The target was a lysozyme from Actinomycetes, possibly a single domain of the enzyme. Its site consisted largely of loops, with some strand and helix residues, and mixed tyrosines with acidic and basic side chains.

Target sequence: MAPAASVEGIDVSSHQGNVDWAAQWNAGKRFAYSKATEGNYYSNPYFAQQYNGSYNVGMIRGAYHFATPNDSSGANQANYFVDRGGAWSRDGRTLPGALDIEYNPYGATCYGLGQASMVNWIRDWLNTYKSRTGRDAPIYTNLDWWTRCTGNSSAFSSTNPLWVARYASAPGTLPGGWGYNTIWQYSSTPIDQDRFNGDQTRLVALANG

Starting design, a 74-residue minibinder: MEELFEELEKSFEKFIKRNAKDPNGEQVDELKEAFQKLYEKLKEKGKFDPVDKEFLKYLARKFLYKFVAKVEEK

Folding the sequences together gives this model.
């Protein structure tokens, strides 16, 4: 049986600063996600170099948004994201913007929301992104957080690609009703390492929608 | 701030080593609480720029997700 095809990528935010994209390309990385925004209050000052630099060396590039569900509505944050670099283009080289929803670094793990309210917040963000861009955003999350904070919801498994984080030898048990992951974040060292579940042609198809 | 982050990495590595043999969900909560308390202390110092915040979040994810994977393997 032939091994499953995959494509290596990375994801970055402001703590990487300006990225040496030629070095990342030479290391075999073929896609990248760069943080655009967090909440309705933060834009990554290195976003332009990260988002355009990855593209300019030949990578498929995308933006991601770090959710803070307790600070403002899903719609408000999705609009903020789209307005500040999270939009999408049908150019064969731009992935749909991703929703990063995970442990709250500033307080309560689930941001003070009950499970149903969290699912509604996520839906509001995803629907707003879809309205603005025409695309179903990938959801970045992990099994533990998704289980705790959404009740292991299957609400999005038929519409939104899963970008699962698990720093181990395999993606493991997936959250909700997802039967497979689209992207697996498998390490944070030396920077966040990601693996797309498919070959380059499939990755281009994800970019094009 | 670099020196502080190096000390924090050492402290979190010790936490993981102490608890790696019998990891559980309560220890995941302990680790998350430790990062939250650290964030509050740094905020109280008055200057906590966005790059430092992003690095602290990266460190939190690095150690938290590594530990969560061990709990899931159990």
């Amino acid at each position: 049986m032939a091994p499953a095809a995959s494509v290596e990528g990375i994801d970055v935010s402001s703590h990487q600063g300006n990225v040496d994209w030629a070095a990342q390309w030479n290391a075999g990385k073929r896609f990248a996600y760069s943080k655009a925004t967090e909440g309705n209050y933060y834009s990554n000052p290195y976003f332009a170099q990260q988002y355009n630099g990855s593209y300019n060396v030949g990578m498929i590039r995308g933006a991601y948004h770090f959710a803070t569900p307790n600070d403002s509505s899903g719609a408000n944050q999705a609009n903020y994201f789209v307005d500040r670099g999270g939009a999408w283009s049908r150019d064969g080289r731009t992935l749909p913007g991703a929703l990063d929803i995970e442990y709250n670094p500033y307080g309560a793990t689930c941001y003070g929301l009950g499970q149903a309210s969290m699912v509604n917040w996520i839906r509001d963000w995803l629907n707003t992104y879809k309205s603005r861009t025409g695309r179903d955003a990938p959801i970045y999350t992990n099994l533990d957080w998704w289980t705790r904070c959404t009740g292991n919801s299957s609400a999005f498994s038929s519409t939104n690609p899963l970008w699962v984080a698990r720093y181990a030898s395999a993606p493991g048990t997936l959250p909700g009703g997802w039967g497979y992951n689209t992207i697996w974040q498998y390490s944070s060292t030396p920077i966040d390492q990601d693996r797309f579940n498919g070959d380059q042609t499939r990755l281009v198809a994800l970019a094009n929608g | 701030m670099e020196e502080l982050f190096e000390e924090l990495e050492k402290s979190f590595e010790k936490f993981i080593k102490r608890n790696a043999k019998d990891p559980n969900g309560e220890q995941v909560d302990e680790l998350k609480e430790a990062f939250q308390k650290l964030y509050e202390k740094l905020k109280e110092k008055g200057k906590f720029d966005p790059v430092d915040k992003e690095f602290l979040k990266y460190l939190a994810r690095k150690f938290l997700y590594k530990f969560v994977a061990k709990v899931e393997e159990k």

The complexes were modeled, so every structure and binding outcome here is a prediction rather than a measurement. The binder faced the site with helices 2 and 3. Each variant was built on and compared with the reference, meaning the best design so far, initially the starting one.

## Variant 1: K57V and A69L

Both mutations lay in helix 3. K57 had formed a salt bridge with target E38, close to target K35, and had hydrogen-bonded to target Y106 while packing against it, F66 and P105. A69 had only grazed target R166, Y167 and A168.

The bottom line was a prediction of far poorer binding, and the reference stayed. The model could not place this variant reliably. Valine lacks lysine's reach and charge, a plausible cause, but A69L may also have contributed.

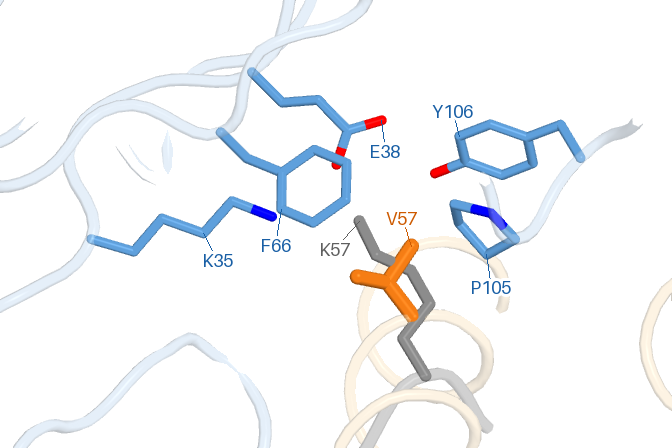
K57V with target K35, E38, F66, P105 and Y106; close-ups show the old side chain in gray, the new one in orange and target residues in blue. Here and below, any dashes link polar atoms that lie close in one sampled model; the text follows the consensus of the predictions, so the two can differ.

## Variant 2: Y39G

Y39, in helix 2, had rested against target Y106.

This variant was predicted to bind much worse and was dropped. Glycine made no lasting contact with the target. Losing the aromatic packing probably mattered, and glycine may also have destabilized the helix.

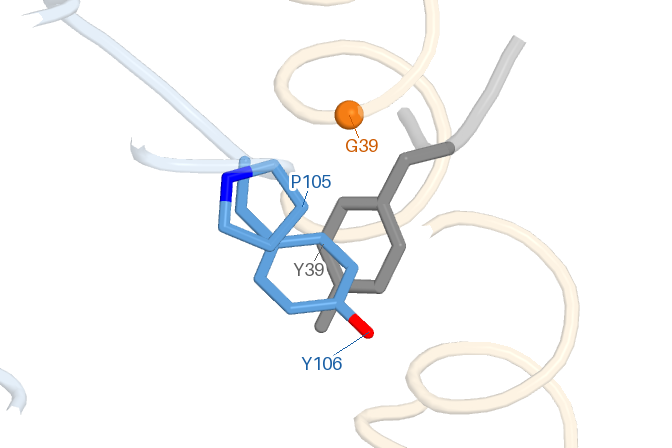
Y39G with target P105 and Y106.

## Variant 3: R61N

R61, in helix 3, had made a salt bridge with target D192 and a hydrogen bond to target Y167.

The binder with R61N was expected to bind far less avidly than the reference, which was retained. No dependable binding arrangement emerged. Asparagine is short and neutral, so it probably could not replace arginine's long, charged link to the target.

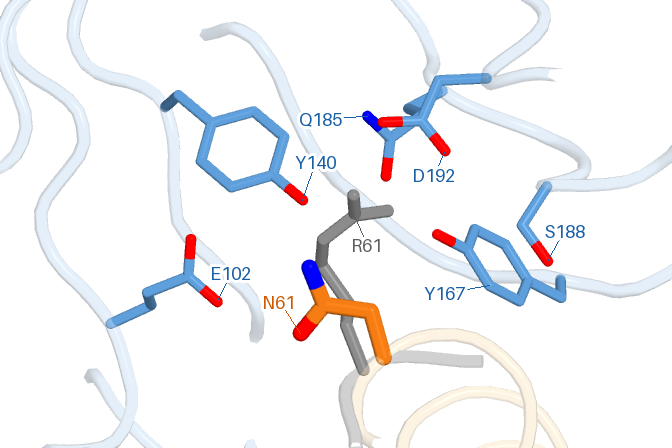
R61N with target E102, Y140, Y167, Q185, S188 and D192.

## Variant 4: D29Y

D29, in helix 2, had formed a salt bridge with target R148.

D29Y sharply weakened predicted affinity and was not kept. The modeled complex was too uncertain to yield contacts. Exchanging a small acid for a bulky neutral ring presumably left the arginine without its charge partner.

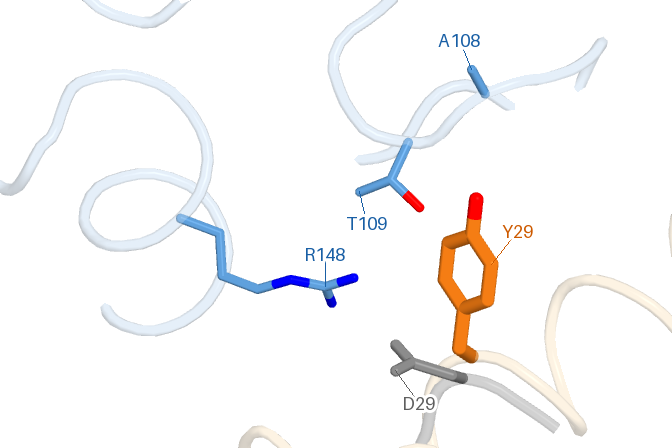
D29Y with target A108, T109 and R148.

## Variant 5: E54W and Y65H

In helix 3, E54 had made a salt bridge with target K35, hydrogen-bonded to target S13 and packed against target Y42, with the like-charged target E38 nearby. Y65 had hydrogen-bonded to target E102 and N142 and packed against target Y103, A165 and Y167.

The variant probably bound far worse, by the model's estimate, and was set aside. Its placement was uncertain. Tryptophan removed a charge and histidine offered a smaller, more polar ring, and either change could have been responsible.

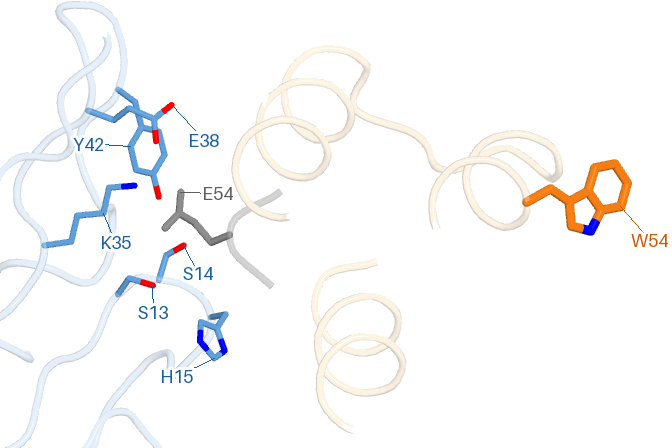
E54W, laid onto the earlier design's pose, with target S13, S14, H15, K35, E38 and Y42.

## Variant 6: E54D and L64Y

This pair shortened the acid that paired with target K35 and enlarged L64, which had packed against target Y103 from helix 3.

The sequence containing both was predicted to bind much more loosely, leaving the reference unchanged. D54 kept the salt bridge and hydrogen-bonded to target S14 and Y42, while Y64 still touched target Y103. Binder R61 gained salt bridges with target D100 and E102 but lost its hydrogen bond to target Y167, and binder Y58 stopped packing against target S188. Helix 3 may have settled less favorably, but the contacts did not explain so large a loss or assign it to either mutation.

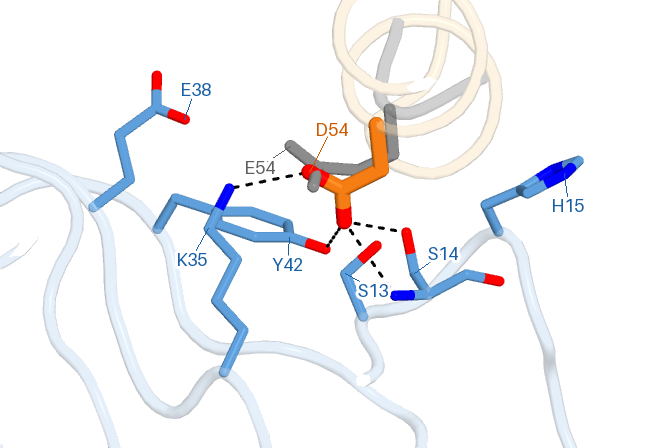
E54D with target S13, S14, H15, K35, E38 and Y42.

## Variant 7: E72Y

E72, near the end of helix 3, had formed a salt bridge with target R166.

The predicted result was poorer binding, so E72 stayed. The tyrosine packed against target L143 and D144 and hydrogen-bonded to the latter. These new contacts apparently did not make up for the lost charge pair.

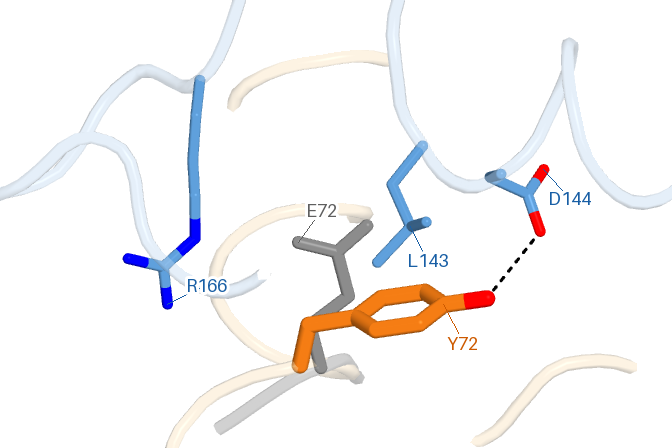
E72Y with target L143, D144 and R166.

## Variant 8: Y39W

Tryptophan replaced the helix 2 tyrosine that had packed against target Y106.

This variant was modeled as binding worse and was not carried forward. W39 lost that packing and merely brushed target P105, although binder Q36 gained a hydrogen bond to the backbone of target G107 and binder K62 reached target S188. Together with Y39G, this suggested that tyrosine's particular fit mattered more than size.

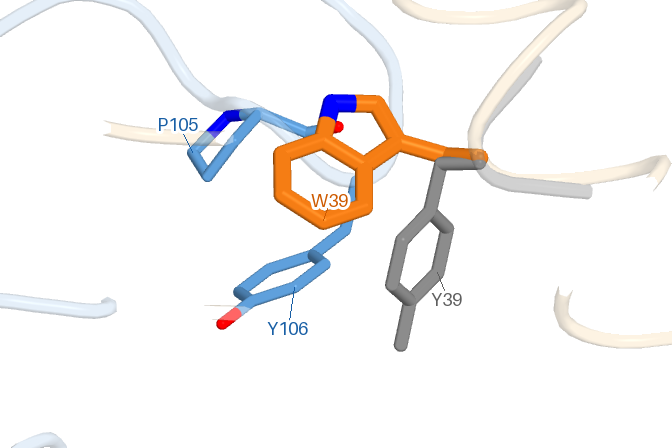
Y39W with target P105 and Y106.

## Variant 9: E72R

This mutation reversed the charge of the helix 3 glutamate paired with target R166.

The binder with E72R was expected to bind far less avidly than the reference and was discarded. The model found no convincing placement. Repulsion between the two arginines would explain why this fared worse than neutral tyrosine.

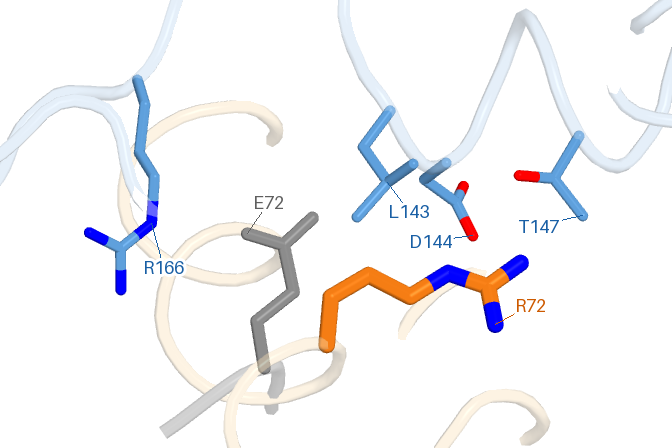
E72R with target L143, D144, T147 and R166.

## Variant 10: E54A

E54A alone trimmed away the side chain that had contacted target S13, K35 and Y42.

It greatly weakened predicted affinity, and the reference stood. No reliable complex emerged, but the single mutation showed that the model depended on this glutamate. Its salt bridge and packing apparently outweighed any repulsion from target E38.

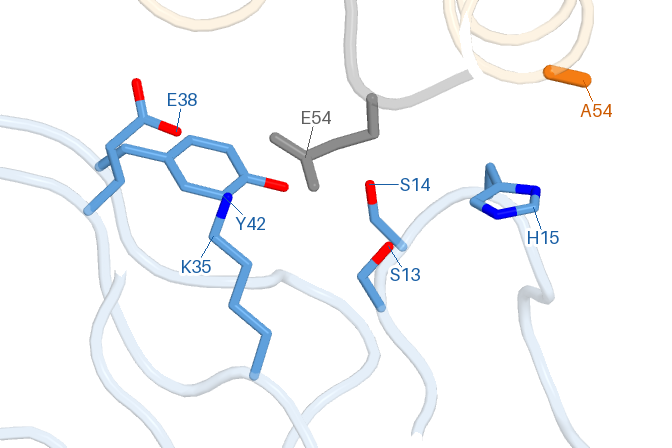
E54A, laid onto the earlier design's pose, with target S13, S14, H15, K35, E38 and Y42.

## Variant 11: K32Q

K32, in helix 2, had packed against target Y103 and T109 without a salt bridge.

The variant probably bound better, according to the model, and became the reference. Q32 kept the packing on target Y103 and hydrogen-bonded to target T109 and the backbone of N104. Binder Q36 gained hydrogen bonds to the backbone of target N104 and G107, and binder V51 packed against target H15. An amide, which both donates and accepts hydrogen bonds, seemed to suit this loop better than an unpaired positive charge.

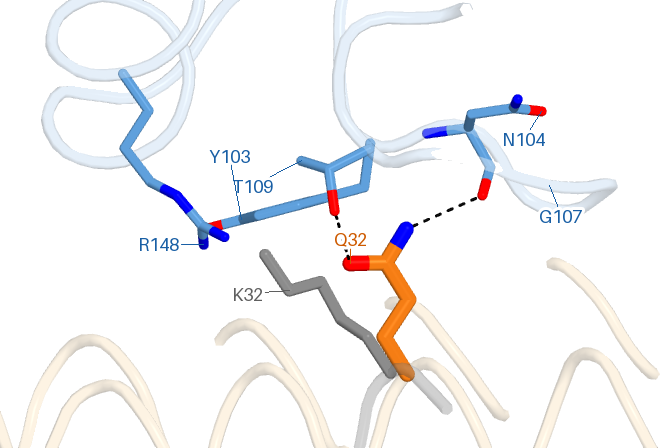
K32Q with target Y103, N104, G107, T109 and R148.

## Variant 12: A60F and Y65F

Both positions lay in helix 3. A60 had made no consistent target contact. In the new reference, Y65 had hydrogen-bonded to target E102 and packed against target Y103, A165 and Y167.

The sequence containing both was predicted to bind more tightly and became the reference, with Q32 retained. F65 gave up the hydrogen bond, kept the packing and also lay against target N142, while F60 stayed off the target. Binder F35 gained packing on target P105 and binder K62 on target S188, though Q32 lost its bond to target N104. The ring at 65 apparently mattered more than its hydroxyl, and F60 may have acted within the binder, but neither mutation could be credited alone.

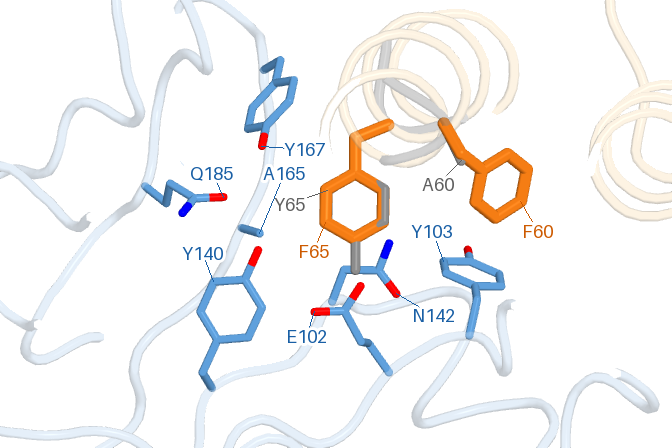
Y65F and A60F with target E102, Y103, Y140, N142, A165, Y167 and Q185.

## Variant 13: G25S and F55V

G25, in helix 2, had only skimmed target R148. F55, in helix 3, had packed against target H15.

The net prediction was poorer binding, and neither mutation was kept. Both new residues retained their predecessors' contacts, so these did not explain the loss. Valine might have covered the histidine less well, but G25S could not be ruled out.

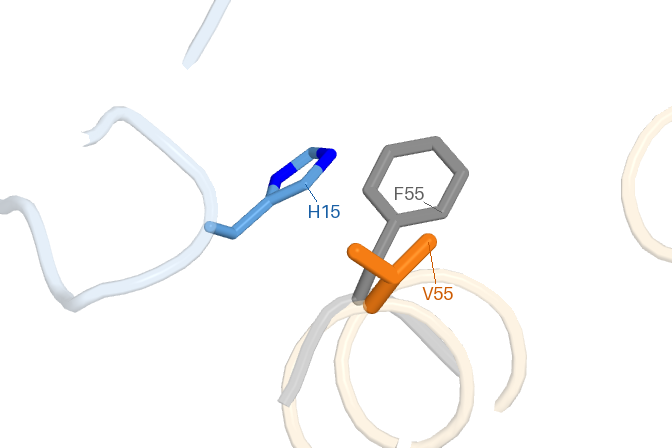
F55V with target H15.

## Variant 14: Q36Y and K62E

Q36, in helix 2, had hydrogen-bonded to the backbone of target N104 and G107 and packed against the latter. K62, in helix 3, had lain against target S188.

This variant was predicted to bind much worse and was dropped. Its position on the target was unresolved. Tyrosine probably could not reproduce the amide's backbone bonds, and glutamate may have been unwelcome on a helix already facing target D192. The two effects could not be separated.

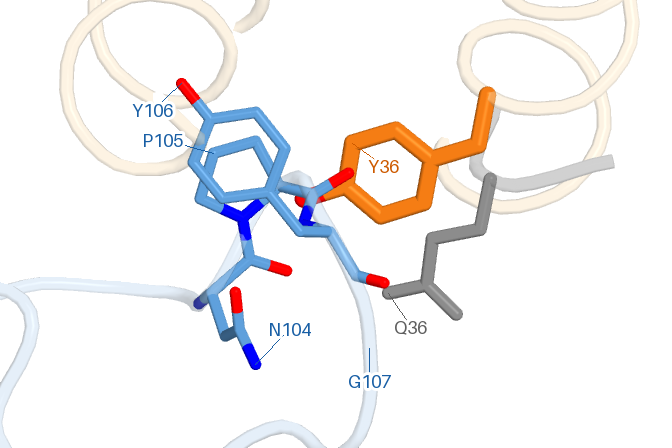
Q36Y, laid onto the earlier design's pose, with target N104, P105, Y106 and G107.

## Variant 15: Q32E and E54L

Q32 had packed against target Y103 and hydrogen-bonded to target T109. E54 had paired with target K35 and packed against target Y42.

The binder with both mutations was expected to bind far less avidly than the reference, which stayed. No trustworthy complex was obtained. Losing the acid at 54 could have sufficed, as with E54A, so the effect of Q32E remained unknown.

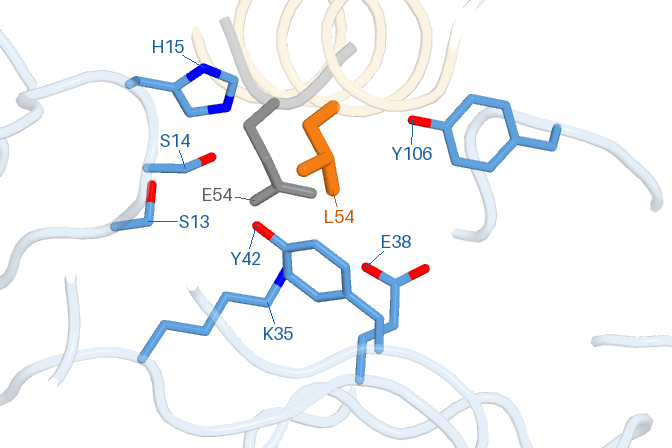
E54L with target S13, S14, H15, K35, E38, Y42 and Y106.

## The resulting design

The best design was variant 12, carrying K32Q, A60F and Y65F. It was predicted to bind better than the starting design, and its interface was modeled with confidence.

Final sequence: MEELFEELEKSFEKFIKRNAKDPNGEQVDELQEAFQKLYEKLKEKGKFDPVDKEFLKYLFRKFLFKFVAKVEEK

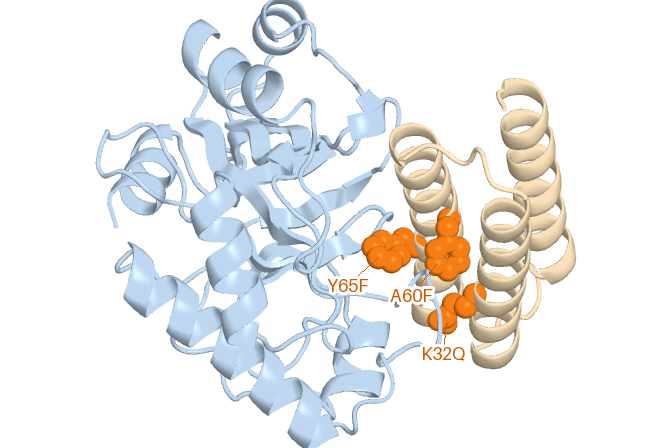
The whole final complex, with the target in pale blue, the binder in pale orange and side chains that differ from the start as orange spheres.

## What the target wanted

The predictions favored matched charges: binder D29 against target R148, E54 against target K35, R61 against target D192 and E72 against target R166. Binder K57, paired with target E38, probably belonged with them, though it was never changed alone.

Along the target loop from Y103 to T109, they favored glutamine at binder position 32 and tyrosine at 39, with Q36 bonding to the backbone on less direct evidence. Phenylalanine at 65, tested only alongside F60, suited the patch around target A165 and Y167. Binder F55 and Y58 covered target H15, and L64 packed against target Y103.

The predictions argued against neutralizing or reversing the paired charges, shrinking or enlarging Y39, and assuming that new contacts would repay a lost salt bridge.